Researcher: The target is bacterial large ribosomal subunit protein uL18: MSISDKQRLRTARARRTRARMHGTAACPRLSVFRSAKHFSAQLIDDDAGRTLAAVSDKGIQAESPTAAAQQLGVLMASQAKNIKVDCVVFDRGAYAYHGRVKAFADGARSGGLIF

The starting 90-residue minibinder is: SPEFEEEEFEKHYEQLKAGIRKGYPKKLLLLVLDNNADMVADNDEISKEAKELMFEFYEKIEKLIKKGKLNEKVLKKEFEKQMKKLKKIQ

Backbone model:
């Protein structure tokens, strides 16, 4: 199998996984939202149709939007711990994995979320 | 950069190790693996050669998970082998 074929297969697999992303109470979906000025995230139980926790960078004091996103990731991990959850399905949607999205993920992982 | 690629690869190893330590079943370990492969595939800051090595690792780990043969020691062995290759192409 050629290098190009291997990359194409991995990309197709990743897309199928994202299209089938589904959170449960035990392993909720960690969904992010990014606008020009703000970043927010939710832990979602798709079985119950319910948000288990939500965090937003509104009112967070940080040196940069990336630093705020990292702090938000740590905060989300703390919220998950309060409901005794460490497993999540990370749902970055259509956002590229860099900048604030990456910083949030790094913060969440450092706080104990596994994804 | 070489440092960036190595750090990201190590983070992915640490996430799989954490899942193993928590006793995650095959389905959840595969999900962790798929999320990390997706993050690598979508990252233009990782060179083509480095992506190839990381995907070889993910394919090997996927097979081990499906066969029920993945544990911390096996994961570490495969990661160190692949990390050595990554450092060699830097």
């Amino acid at each position: 199998m050629s290098i190009s074929d291997k990359q194409r297969l991995r990309t197709a697999r990743a897309r199928r996984t994202r299209a089938r992303m589904h959170g449960t109470a035990a392993c909720p979906r960690l969904s992010v939202f990014r606008s020009a000025k703000h970043f927010s995230a939710q832990l979602i139980d798709d079985d119950a149709g319910r948000t288990l926790a939500a965090v937003s960078d509104k009112g967070i004091q940080a040196e940069s939007p990336t630093a705020a996103a990292q702090q938000l990731g740590v905060l989300m991990a703390s919220q998950a711990k309060n409901i005794k959850v460490d497993c999540v399905v990370f749902d970055r949607g259509a956002y590229a994995y860099h900048g604030r999205v990456k910083a949030f993920a790094d913060g969440a992982r450092s706080g104990g979320l596994i994804f | 950069s070489p440092e960036f690629e190595e750090e990201e690869f190590e983070k992915h190893y640490e996430q799989l190790k954490a899942g193993i330590r928590k006793g995650y079943p095959k389905k959840l370990l595969l999900l962790v693996l798929d999320n990390n492969a997706d993050m690598v595939a979508d990252n233009d800051e990782i060179s083509k050669e480095a992506k190839e090595l990381m995907f070889e690792f993910y394919e090997k780990i996927e097979k081990l998970i499906k066969k029920g043969k993945l544990n911390e020691k096996v994961l570490k062995k495969e990661f160190e082998k692949q990390m050595k290759k990554l450092k060699k192409i830097q």

How does it sit?

Modeller: Binder helix 1 runs past target Lys102, Arg109 and Ile114, helix 2 crosses target Phe90, Tyr97 and Phe115, and helix 3 meets target Arg10 and Arg13. All structures and binding effects here are computed, so they are plausible guesses rather than measurements.

Researcher: Taking that as the current lead, what about binder Tyr24 to Leu?

Modeller: This loop tyrosine hydrogen-bonds to target Asp86 and touches Cys87 and Ile114. The mutation is computed to be neutral and is not kept. Leucine retains only Cys87, suggesting the other contacts are dispensable.

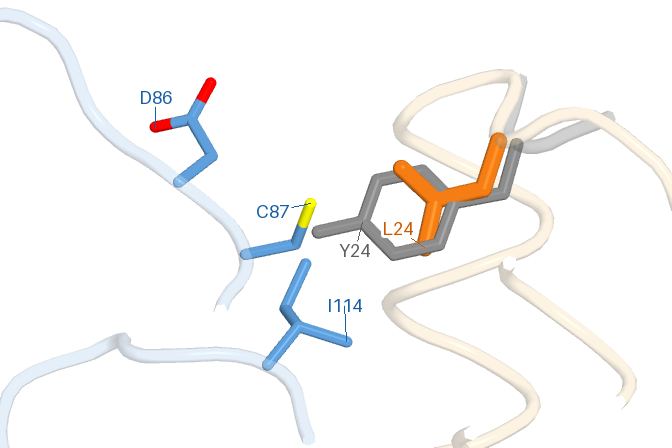
Tyr24 to Leu near target Asp86, Cys87 and Ile114, with the old side chain gray, the new orange and the target blue. These views use one predicted model apiece and draw its polar contacts as dashes; the description keeps to bonds found in a majority of the models.

Researcher: Pro2 to Asp, Met39 to Asp and Ala41 to Val?

Modeller: Only Met39, on helix 2, makes steady contact, against target Phe90, Tyr97, Arg109 and Phe115. The set is expected to hurt greatly. No reliable placement emerges, perhaps because charge suits that aromatic patch poorly.

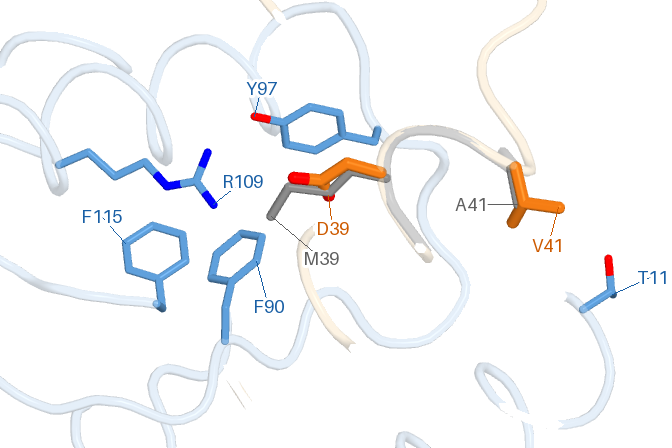
Met39 to Asp and Ala41 to Val, overlaid on the lead's pose near target Phe90, Tyr97 and Phe115.

Researcher: Gln15 to Glu, Lys22 to Tyr and Glu52 to Trp?

Modeller: On helix 1, Gln15 touches target Arg109 and hydrogen-bonds to Phe115's backbone, while Lys22 pairs with target Asp86. Helix 3's Glu52 touches target Ile3. This design is computed to be strongly unfavorable. Its docking is uncertain, leaving the cause open.

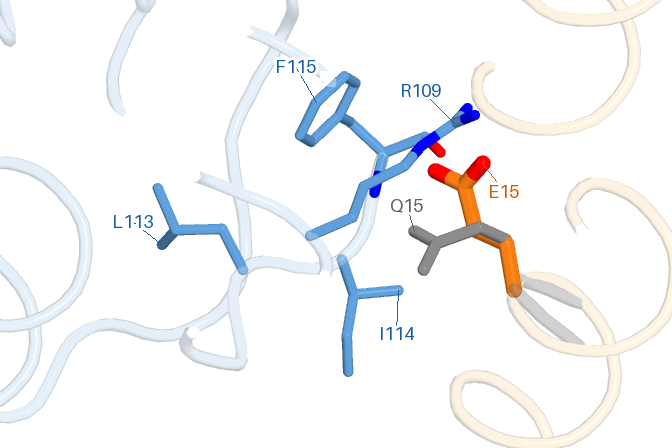
Gln15 to Glu, overlaid on the lead's pose near target Arg109 and Phe115.

Researcher: Lys22 to Asp, Lys51 to Gly and Glu52 to Met?

Modeller: Lys22 and Glu52 meet target Asp86 and Ile3; Lys51 has no steady partner. These mutations are expected to hurt badly. The binder finds no clear position; Asp22 might repel target Asp86, and glycine might loosen helix 3.

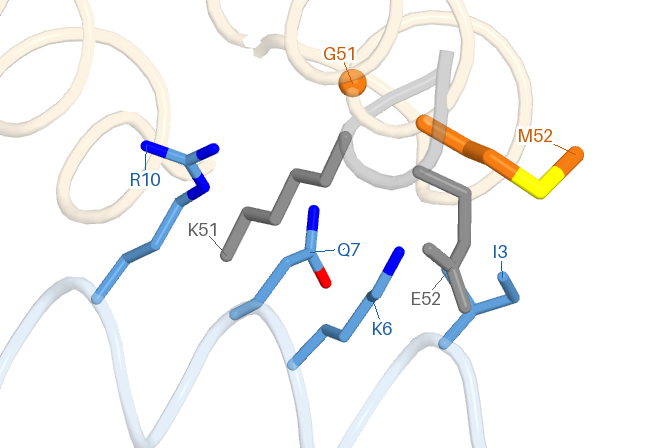
Glu52 to Met and Lys51 to Gly near target Ile3 and Arg10.

Researcher: Ala18 to Phe, Tyr24 to Asp and Glu52 to Val?

Modeller: Ala18 and Tyr24 share target Ile114, and Glu52 meets target Ile3. The combination is computed to be very unfavorable. The complex is unresolved, possibly through crowding at Ile114 or repulsion from target Asp86.

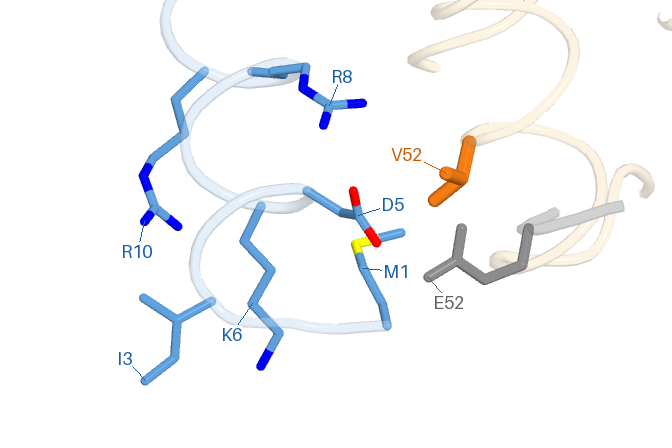
Glu52 to Val near target Ile3, Lys6 and Arg10.

Researcher: Gly19 to Leu with Met39 to Leu?

Modeller: Helix 1's Gly19 grazes target Ile114, and Met39 occupies the aromatic patch. The pair is expected to hurt severely. No dependable arrangement appears; added bulk at 19 or branching at 39 could fit poorly.

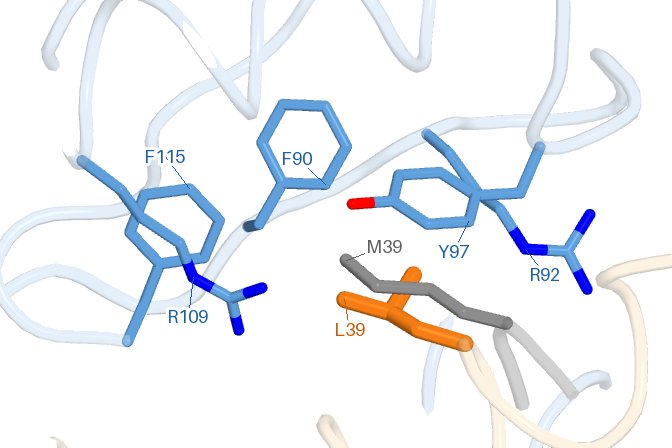
Met39 to Leu near target Phe90, Tyr97 and Phe115.

Researcher: And Met39 to Asp alone?

Modeller: Replacing the methionine among those three target rings is computed to be strongly unfavorable. Aspartate keeps target Tyr97 and salt-bridges to Arg109, but loses Phe90 and Phe115, while binder Asn36 loses its hydrogen bond to Arg109. A charge pair apparently cannot replace that nonpolar packing.

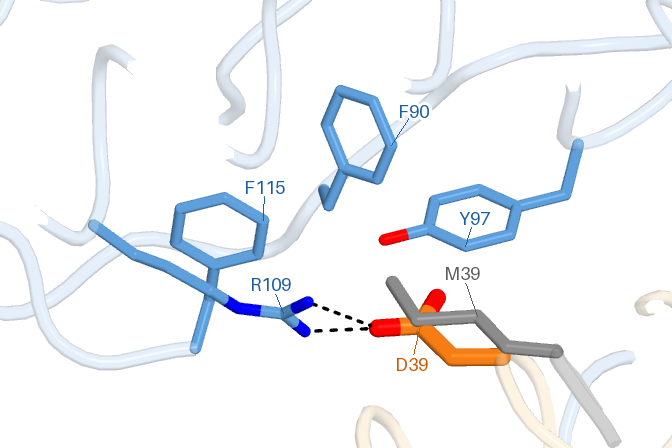
Met39 to Asp near target Phe90, Tyr97, Arg109 and Phe115.

Researcher: His12 to Asn, Tyr24 to Phe and Glu52 to Asp?

Modeller: Helix 1's His12 brushes target Arg109, Tyr24 bonds to target Asp86, and Glu52 meets target Ile3. Little change is expected, so the current lead stays. Asn12 hydrogen-bonds to Arg109, Phe24 keeps its packing without the Asp86 bond, and Asp52 grazes target Gln7. Gains and losses may cancel.

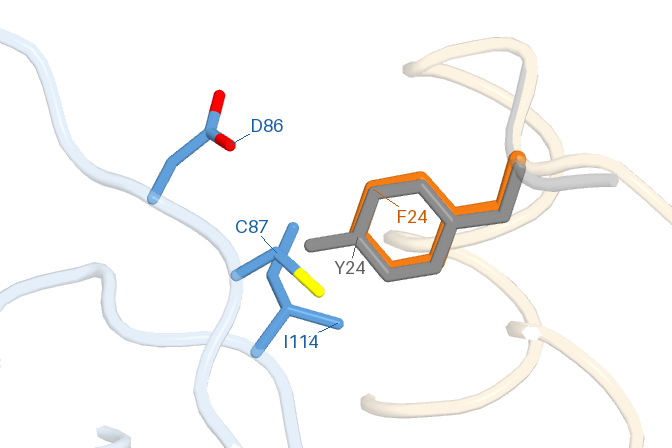
Tyr24 to Phe near target Asp86, Cys87 and Ile114.

Researcher: Gln15 to Lys?

Modeller: Glutamine lies against target Arg109 and bonds to Phe115's backbone. Lysine is expected to hurt greatly. The binder's placement becomes unreliable, plausibly because Arg109 repels the added positive charge.

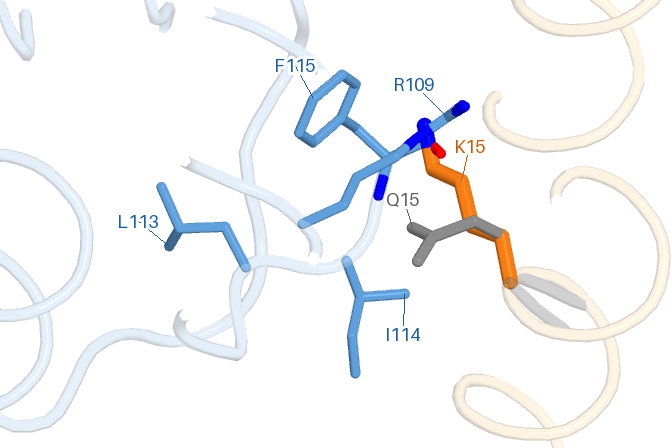
Gln15 to Lys, overlaid on the lead's pose near target Arg109 and Phe115.

Researcher: Gln15 to Asp, Met39 to Trp and Asp42 to Trp?

Modeller: The first two share target Arg109 and Phe115; helix 2's Asp42 pairs with target Arg92 and bonds to Tyr97's backbone. This design is computed to be highly unfavorable. It lacks a convincing fit, perhaps because two tryptophans crowd the interface.

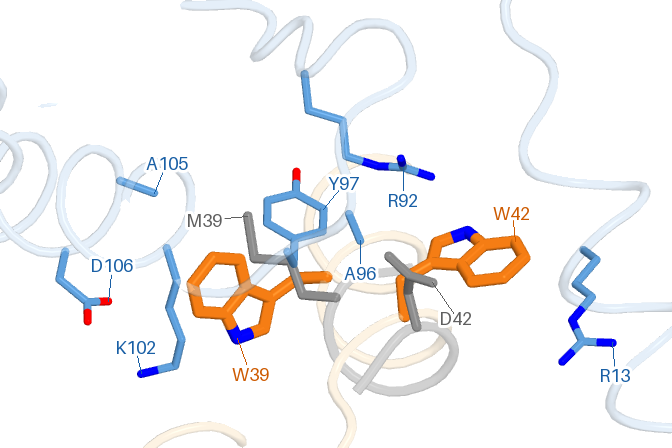
Asp42 to Trp and Met39 to Trp near target Arg92 and Tyr97.

Researcher: Glu8 to Lys, Asp34 to Pro and Asp42 to Pro?

Modeller: The originals contact target Lys102, Thr17 and Arg92, respectively. Replacing them is expected to hurt severely. Docking is unclear; prolines probably disrupt helix 2, and Lys8 may repel target Lys102.

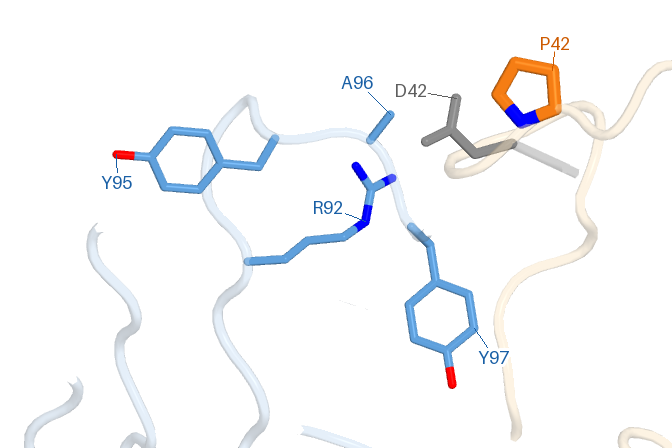
Asp42 to Pro, overlaid on the lead's pose near target Arg92 and Tyr97.

Researcher: Asn35 to Leu with Asp42 to Leu?

Modeller: Helix 2's Asn35 skims target Phe90 and Phe115, while Asp42 engages target Arg92 and Tyr97. The pair is computed to be very unfavorable. No trustworthy complex results, possibly because leucine side chains cannot hydrogen-bond.

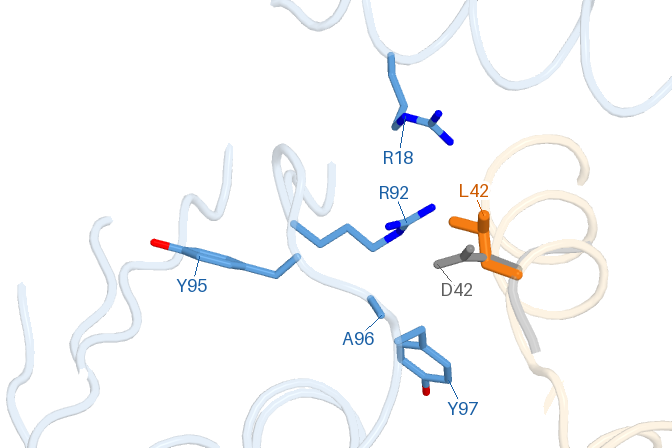
Asp42 to Leu, overlaid on the lead's pose near target Arg92 and Tyr97.

Researcher: Lys11 to Ile with Gln15 to Asp?

Modeller: Helix 1's Lys11 pairs with target Asp106 near Lys102, and Gln15 reaches target Phe115. These mutations are expected to hurt badly. Placement is doubtful; the lost salt bridge or aspartate's shorter reach could be responsible.

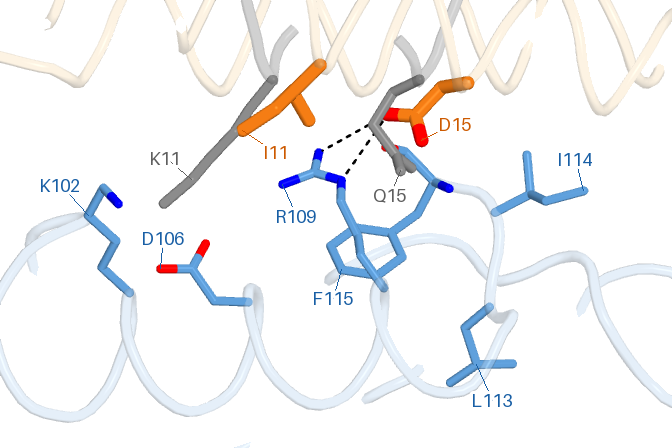
Gln15 to Asp and Lys11 to Ile near target Asp106, Arg109 and Phe115.

Researcher: Asp34 to Glu?

Modeller: Asp34 rests against target Thr17. Lengthening it is computed to be neutral, and the current lead stands. Glutamate only brushes Thr17, suggesting this contact matters little.

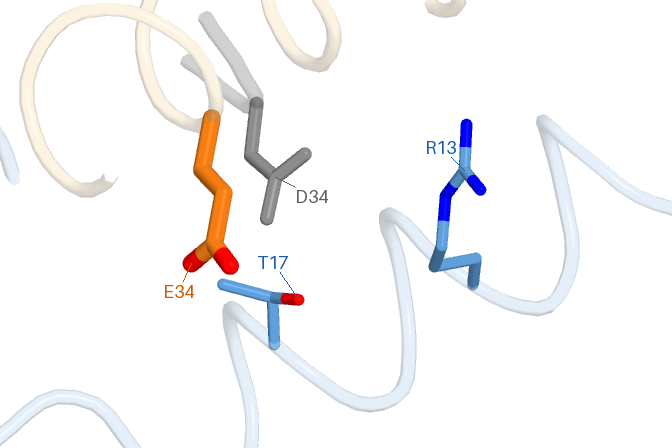
Asp34 to Glu near target Arg13 and Thr17.

Researcher: Leu31 to Arg with Met39 to Asp?

Modeller: Helix 2's Leu31 grazes target Val89, and Met39 covers the aromatic patch. The pair is expected to hurt greatly. Arg31 contacts target Val89 and His22's backbone, and Asp39 pairs with target Arg92 and Arg109, but the lost aromatic contacts probably dominate again.

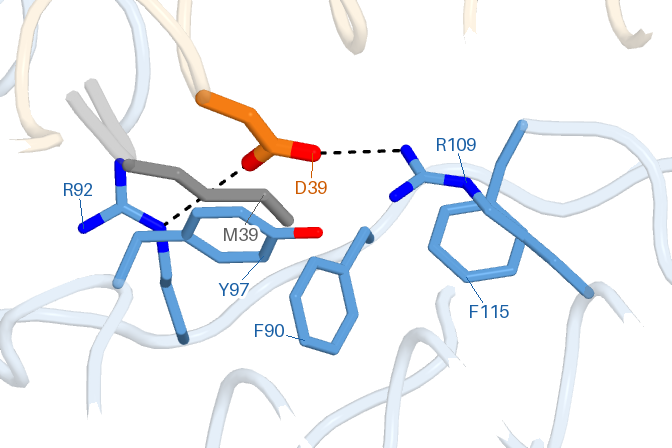
Met39 to Asp near target Arg92, Tyr97 and Arg109.

Researcher: Val32 to Ala?

Modeller: This helix 2 valine leans on target Phe115. Trimming it is computed to be unfavorable. Alanine scarcely reaches Phe115, and binder Tyr24 loses its bond to target Asp86, so valine's bulk seems useful.

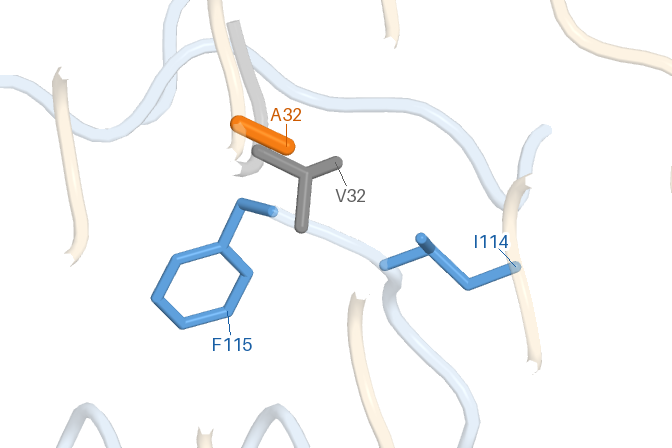
Val32 to Ala near target Ile114 and Phe115.

Researcher: Glu52 to Asp with Glu59 to Asp?

Modeller: These helix 3 glutamates meet target Ile3 and Arg10, respectively. Shortening both is expected to help, and this becomes the current lead. Asp52 now pairs with target Arg10 and Asp59 with target Arg13. Binder Asn35 gains hydrogen bonds to the target backbone at Val88 and Phe90, as does binder Asn36 at Phe115. The acids may align better with the arginines, though neither earns sole credit.

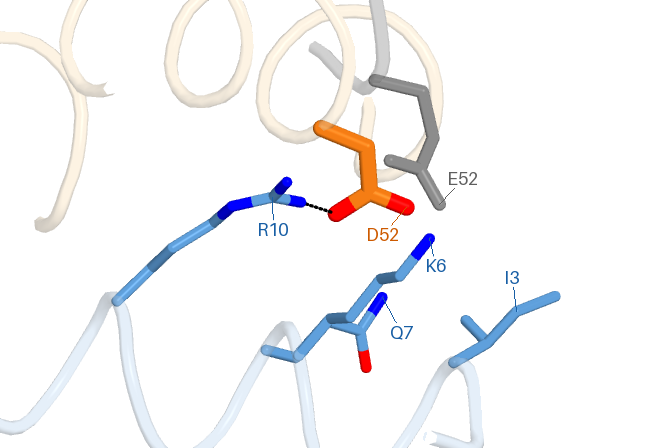
Glu52 to Asp near target Ile3 and Arg10.

Researcher: On that lead, Gln15 to Met?

Modeller: Glutamine touches target Arg109 and Phe115, bonding to the latter's backbone. Methionine is computed to be favorable and is carried forward. It lies against target Arg109, Ile114 and Phe115. Broader nonpolar contact seemingly outweighs losing the bonds from binder Gln15 and Asn36 to Phe115.

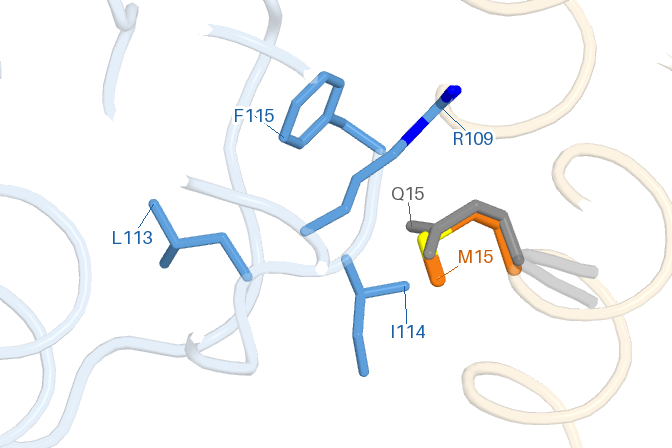
Gln15 to Met near target Arg109, Ile114 and Phe115.

Researcher: Then Asp42 to Asn, Asp52 to Glu and Tyr58 to Phe?

Modeller: Asp42 pairs with target Arg92 and Asp52 with target Arg10; helix 3's Tyr58 has no steady partner. The set is expected to help and is kept. Asn42 hydrogen-bonds to Arg92 and, backbone to backbone, to target Tyr97. Glu52 bridges target Lys6 and Arg10, and Phe58 skims target Arg13. The wider polar network may explain the gain, but individual contributions are unresolved.

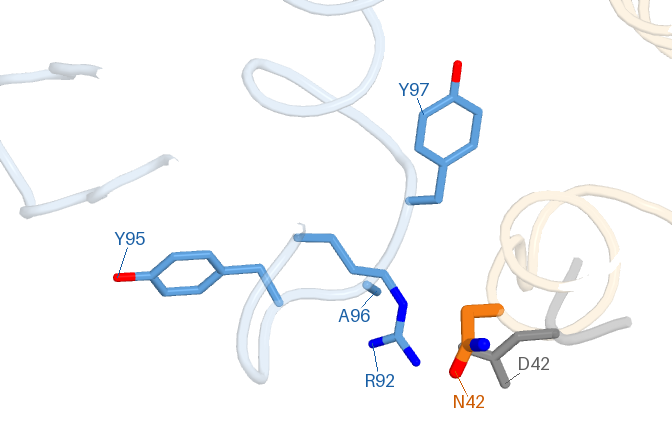
Asp42 to Asn near target Arg92 and Tyr97.

Researcher: Which design ranks highest overall?

Modeller: That one, computed to be far more favorable than the start. It carries Gln15 to Met, Asp42 to Asn, Tyr58 to Phe and Glu59 to Asp: SPEFEEEEFEKHYEMLKAGIRKGYPKKLLLLVLDNNADMVANNDEISKEAKELMFEFFDKIEKLIKKGKLNEKVLKKEFEKQMKKLKKIQ

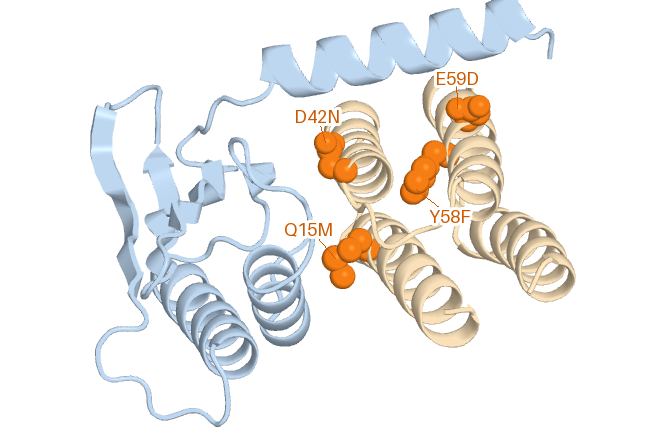
The final complex, with the target pale blue, the binder pale orange and side chains differing from the start as orange spheres.

Researcher: What does this target want from a binder?

Modeller: The predictions favor a nonpolar center: binder Met39 against target Phe90, Tyr97 and Phe115, binder Met15 against target Ile114 and Phe115, and valine over alanine at binder position 32. Around it, they favor a small polar residue at 42 for target Arg92, and acids at 52 and 59 facing target Lys6, Arg10 and Arg13. Binder position 24 tolerates Leu, and 34 either acid. They disfavor aspartate at 39 and lysine at 15. Combined mutations also argue, less directly, against acids at 15, bulky nonpolar residues at 42 and prolines in helix 2.